Mutating an antibody Fv against the SEP domain of UBX domain-containing protein 2B

The target is the SEP domain of human UBX domain-containing protein 2B: DVQILLKLWSNGFSLDDGELRPYNEPTNAQFLESVKRGEIPLELQRLVHGGQVNLDMEDHQDQEYI

The starting Fv, with its heavy chain (HC) and light chain (LC) each numbered sequentially, is: VH: QVQLQESGAGLVKPSETLSLTCGVAGGSVSSHAWSWIRQPPGKGLEWIGEINRSGSTNYNPSLKSRVTISVDTSKSQFSLKLSSVTAADTAVYYCARIVRYGSLPLYFDYWGQGTLVTVSS VL: DIQMTQSPSILSASVGDRVTITCRASQSIDYDLAWYQQKPGKAPTLVIYDFHRLRSGVPSRFSGTESGTEFTLTISSLQPDDFATYYCQQHYSRPWTFGQGTKLEIK

All structures and outcomes here are computed predictions, and none has been checked in the lab.

The first variant has tyrosine in place of HC Arg53 in CDR-H2 and isoleucine in place of HC Tyr101 in CDR-H3, and is expected to strengthen the complex. The starting Fv cannot be placed reliably on the target, so there are no old contacts to compare. Now HC Ile101 rests against the hydrophobic target residues Ile4 and Leu47, while HC Tyr53 makes no consistent contact. Neither mutation can be credited alone, and both enter the running best.

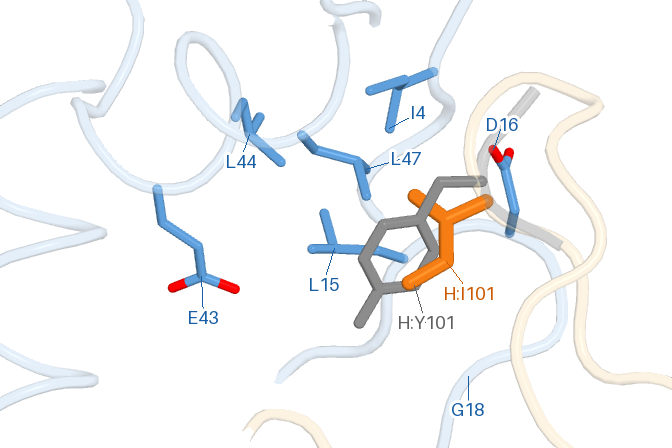
Isoleucine in place of HC Tyr101 near target Ile4, Leu15 and Leu47, with the old side chain gray, the new one orange and target residues blue. Here and below, any dashes link polar atoms that lie close in one sampled model; the text goes by what most predictions agree on, which may be fewer bonds.

The sequence with lysine in place of HC Leu104 in CDR-H3 and glutamine in place of LC Tyr31 in CDR-L1 is predicted to bind about as tightly as the running best. The lysine keeps leucine's contact with target Leu47 and adds hydrogen bonds to that residue's backbone and to target His49. The glutamine, though, only grazes target Arg46, where the tyrosine ring packs. Gains and losses may cancel, and neither mutation is kept.

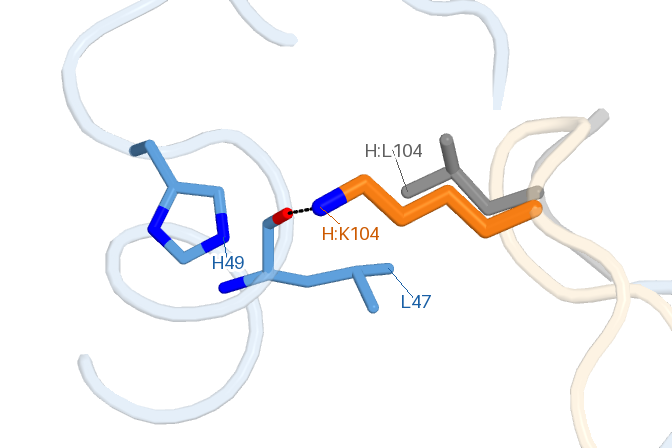
Lysine in place of HC Leu104, with target Leu47 and His49.

Introducing glutamine in place of LC His52 in CDR-L2 and threonine in place of LC Tyr92 in CDR-L3 is predicted to leave binding about the same. LC position 52 has no stable contact either way. Threonine gives up the tyrosine's contact with target His49, but LC Asp30 picks up that histidine, which may compensate. The running best stands.

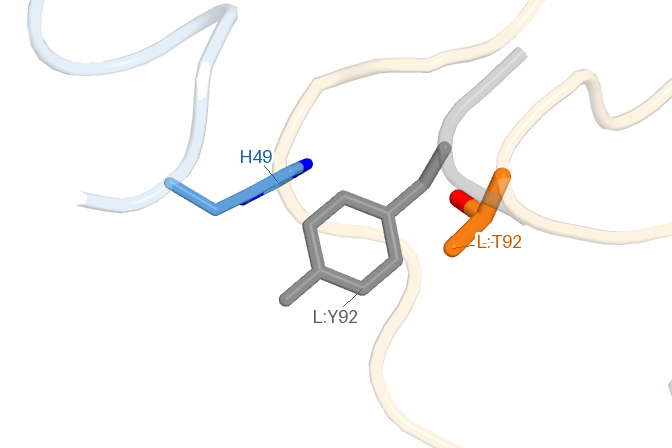
Threonine in place of LC Tyr92, with target His49.

Histidine in place of HC Arg100 with tryptophan in place of HC Leu104, both in CDR-H3, is predicted to strongly disfavor complex formation. In the running best, the arginine holds target Asp17 through backbone hydrogen bonds and a salt bridge, and the leucine lies against target Leu47. The variant has no dependable binding geometry. Tryptophan may be too bulky here, but the two effects cannot be separated, and both mutations are dropped.

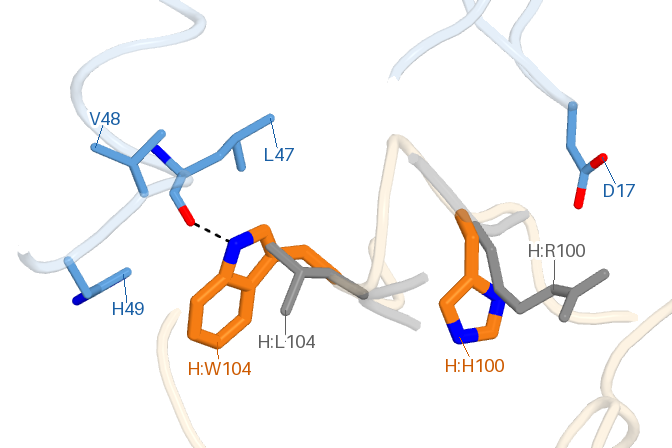
Histidine in place of HC Arg100 and tryptophan in place of HC Leu104, with target Asp17, Leu47, Val48 and His49.

Isoleucine in place of HC Leu104, on its own, favors binding in the prediction. It touches target Leu47 just as leucine does, and HC Ile101 now reaches target Leu15 as well. Branching closer to the backbone may seat the loop better on this hydrophobic patch. This becomes the running best.

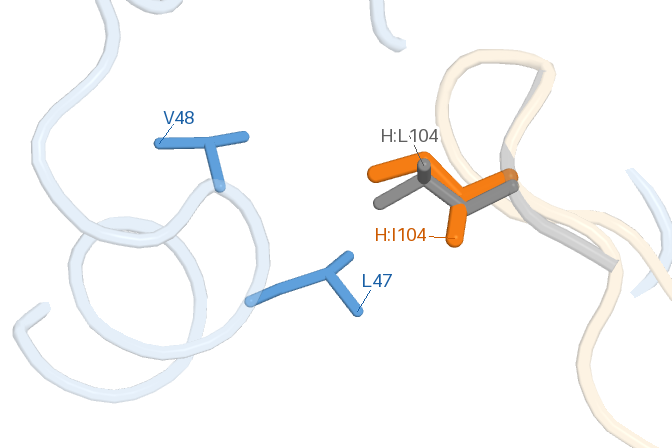
Isoleucine in place of HC Leu104, with target Leu47 and Val48.

When lysine is introduced in place of LC Tyr31, the modelled complex is far weaker. Both side chains lie against target Arg46, but lysine puts a positive charge beside the arginine where there was an aromatic ring, a plausible cost. Contacts from HC His32 to target Asp17 and from LC Ser56 to target Glu19 also vanish. New salt bridges from LC Asp30 and LC Asp32 to target Arg46 do not rescue the variant, and the tyrosine stays.

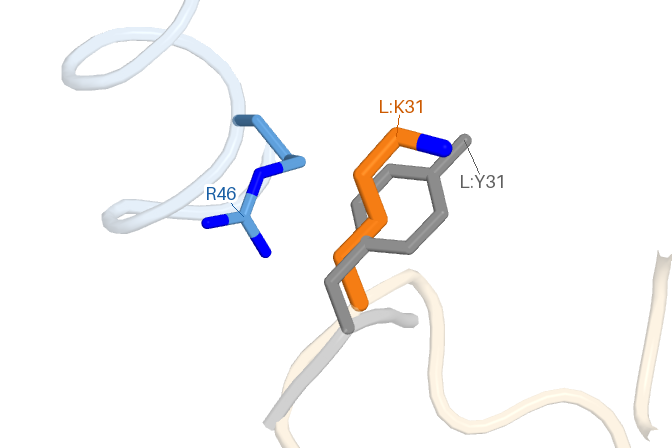
Lysine in place of LC Tyr31, with target Arg46.

Asparagine in place of HC Val99 in CDR-H3 is expected to weaken the complex greatly. Valine sits against target Asp17, and with asparagine the Fv no longer settles into a reliable position. The compact nonpolar side chain may brace the loop so that neighboring HC Arg100 can make its backbone hydrogen bonds. Valine is retained.

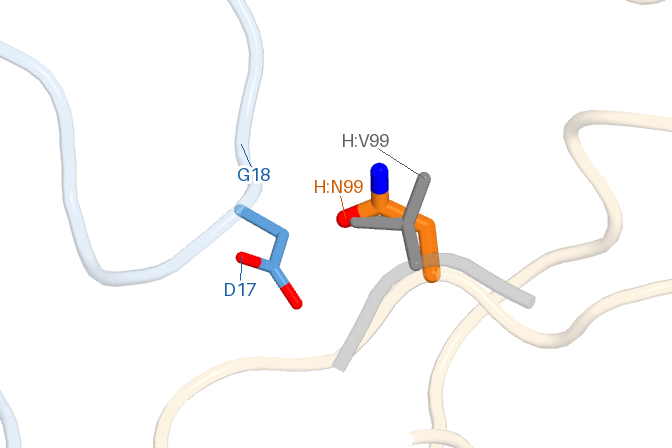
Asparagine in place of HC Val99, with target Asp17 and Gly18.

The sequence combining asparagine in place of HC Val99 with phenylalanine in place of LC Tyr31 is predicted to bind far more loosely. The original residues touch target Asp17 and Arg46, respectively, but this variant's placement is too uncertain to assign contacts. Since asparagine alone does similar damage, little can be learned about phenylalanine. Neither is carried forward.

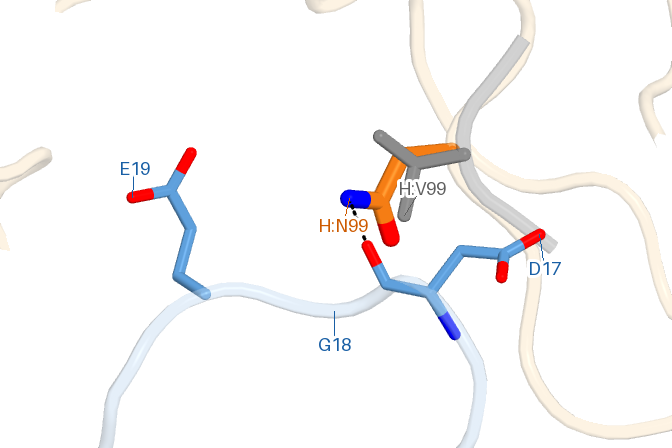
Asparagine in place of HC Val99, with target Asp17, Gly18 and Glu19.

Introducing asparagine in place of LC Ser56 in CDR-L2 is predicted to raise binding slightly. The backbone hydrogen bond to target Glu19 survives, and the longer amide side chain adds its own hydrogen bond and some packing there. A close approach between two negative charges, HC Asp109 and target Glu19, also disappears. Either change could explain the small gain, and the mutation joins the running best.

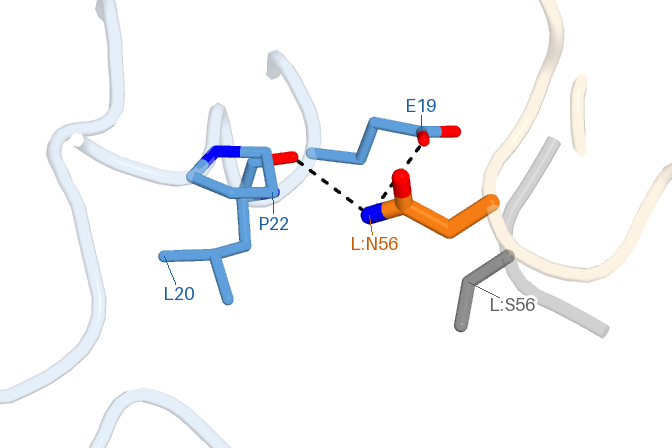
Asparagine in place of LC Ser56, with target Glu19, Leu20 and Pro22.

Proline in place of LC Tyr31 with tryptophan in place of LC Asn56 is expected to disfavor complex formation heavily. Proline still touches target Arg46, but lacks the aromatic face and may distort the loop. Tryptophan keeps the backbone bond to target Glu19 while trading the side-chain contacts there for packing against target Pro22. Either mutation could be responsible, and both are discarded.

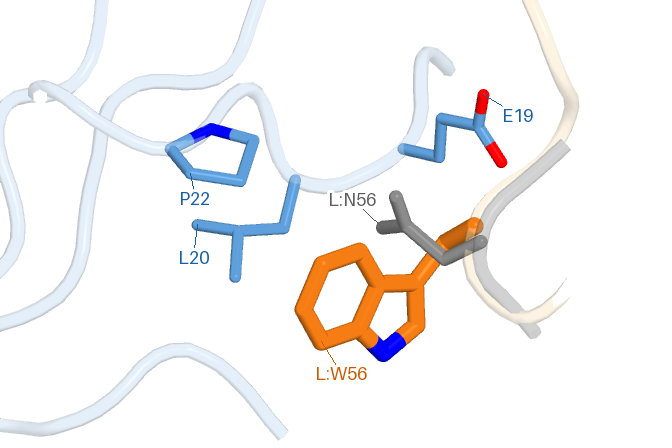
Tryptophan in place of LC Asn56, with target Glu19, Leu20 and Pro22.

Glutamate in place of HC Arg100 has a roughly neutral influence on predicted binding. The salt bridge to target Asp17 becomes a pairing of like charges, yet both backbone hydrogen bonds remain. This suggests that the backbone matters more than the charge here, although new bonds from HC Tyr53 to target Asp17 and from LC Asp30 to target Arg46 may offset a penalty. The running best keeps arginine.

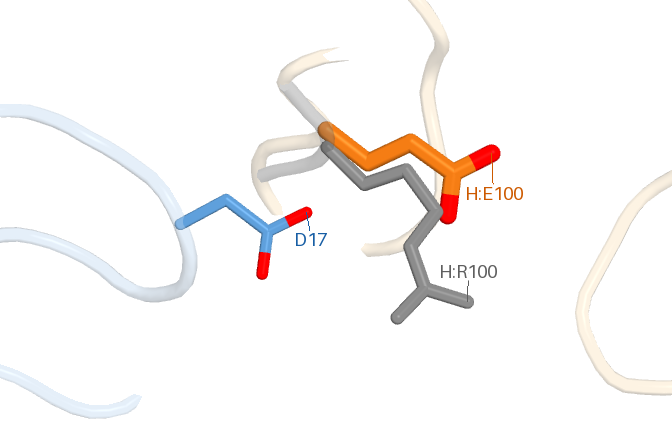
Glutamate in place of HC Arg100, with target Asp17.

When tyrosine returns in place of HC Ile101 and tyrosine also goes in place of LC Asp50 in CDR-L2, the modelled complex is tighter. HC Tyr101 keeps target Leu15 and Leu47 but loses Ile4, while HC Ile104 gains target Val2 and HC Leu106 gains target Leu47. At LC position 50, a negative charge close to target Glu43 gives way to a neutral ring resting against it. Relief of that repulsion is a reasonable explanation, though neither mutation is tested alone. Both are carried forward.

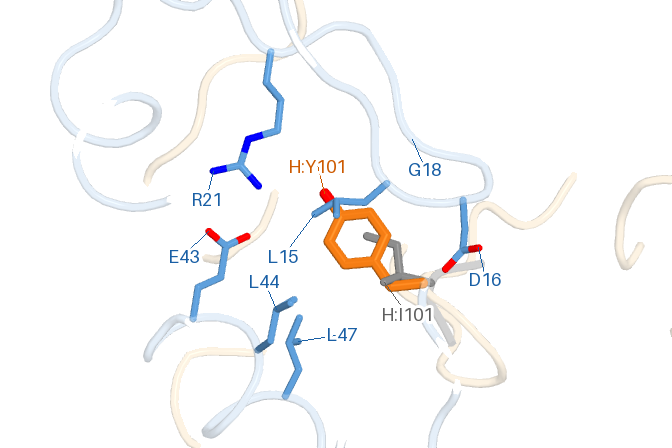
Tyrosine in place of HC Ile101, with target residues including Leu15, Arg21, Leu44 and Leu47.

Isoleucine in place of LC Tyr50 is expected to strengthen the complex slightly. It keeps the contact with target Glu43 and also reaches target Leu47, a natural partner for an aliphatic side chain. Elsewhere, HC Tyr101 gains a hydrogen bond to target Arg21, and target Arg46 swaps a hydrogen bond from LC Tyr31 for a salt bridge with LC Asp30. This is the new running best.

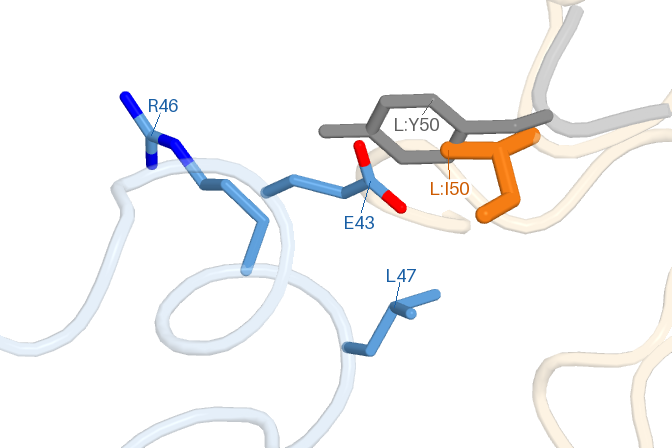
Isoleucine in place of LC Tyr50, with target Glu43, Arg46 and Leu47.

The sequence with serine back in place of LC Asn56 is predicted to bind with about unchanged tightness. Serine keeps the backbone hydrogen bond to target Glu19 but lacks asparagine's extra contacts with target Glu19 and Leu20. Those seem to be worth little, which fits the small size of the earlier gain. Asparagine stays.

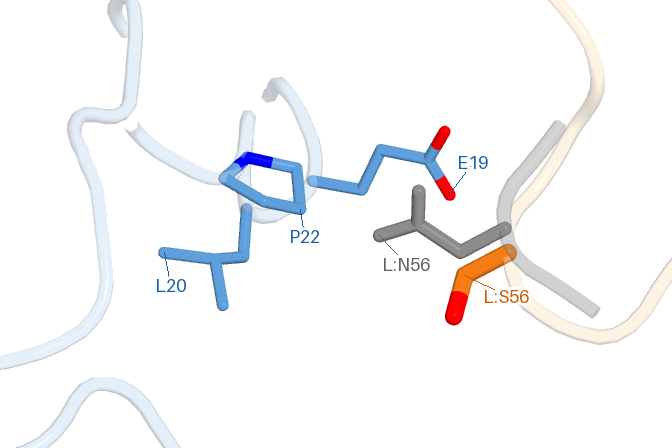
Serine in place of LC Asn56, with target Glu19, Leu20 and Pro22.

Introducing isoleucine in place of HC Ser103 in CDR-H3 is predicted to lower binding sharply. Both residues only brush target Val2, so direct contacts do not explain it. The bulkier side chain may shift the loop, since HC Tyr101 loses its hydrogen bond to target Arg21 and HC His32 loses contact with target Asp17. The mutation is dropped.

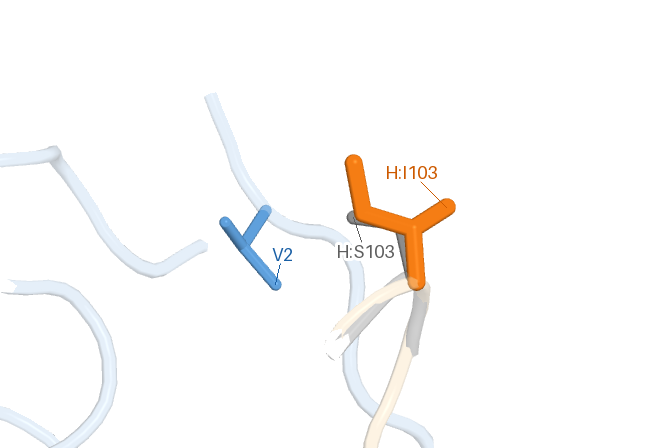
Isoleucine in place of HC Ser103, with target Val2.

The best design overall has tyrosine in place of HC Arg53, isoleucine in place of HC Leu104, isoleucine in place of LC Asp50 and asparagine in place of LC Ser56, with HC Tyr101 restored. It is predicted to bind far better than the starting Fv, and its interface is modelled with confidence.

Its sequence is: VH: QVQLQESGAGLVKPSETLSLTCGVAGGSVSSHAWSWIRQPPGKGLEWIGEINYSGSTNYNPSLKSRVTISVDTSKSQFSLKLSSVTAADTAVYYCARIVRYGSIPLYFDYWGQGTLVTVSS VL: DIQMTQSPSILSASVGDRVTITCRASQSIDYDLAWYQQKPGKAPTLVIYIFHRLRNGVPSRFSGTESGTEFTLTISSLQPDDFATYYCQQHYSRPWTFGQGTKLEIK

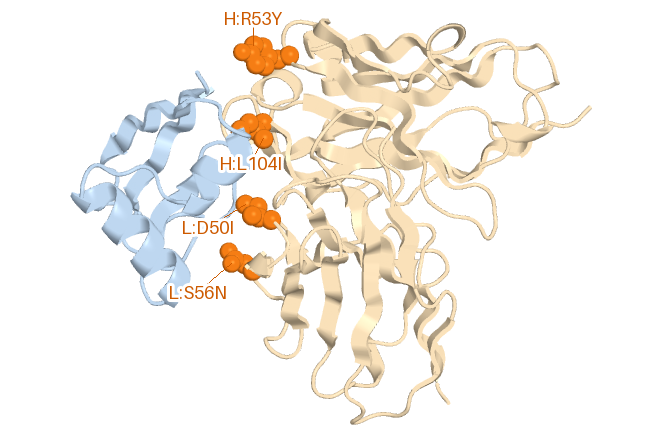
The whole final complex, with the target pale blue, the binder pale orange and side chains that differ from the start as orange spheres.

The predictions favor a binder that covers the hydrophobic patch around target Leu47, here with HC Tyr101, HC Ile104, HC Leu106 and LC Ile50. Isoleucine does better than leucine at HC position 104, both tyrosine and isoleucine appear in improved variants at HC position 101, and an uncharged side chain seems to suit LC position 50 beside target Glu43. They also favor a CDR-H3 that presents its backbone to target Asp16 and Asp17, apparently supported by valine at HC position 99 and a small serine at HC position 103. Charge at HC position 100 seems to matter less.

Around that core, the models favor aromatic LC Tyr31 against target Arg46 and, marginally, asparagine at LC position 56 by target Glu19. LC Arg53 adds salt bridges to target Glu25 and Glu43, though no variant tests it. The predictions argue against asparagine at HC position 99, isoleucine at HC position 103 and lysine at LC position 31. They also disfavor HC His100 with HC Trp104, and LC Pro31 with LC Trp56, though these are judged only as pairs.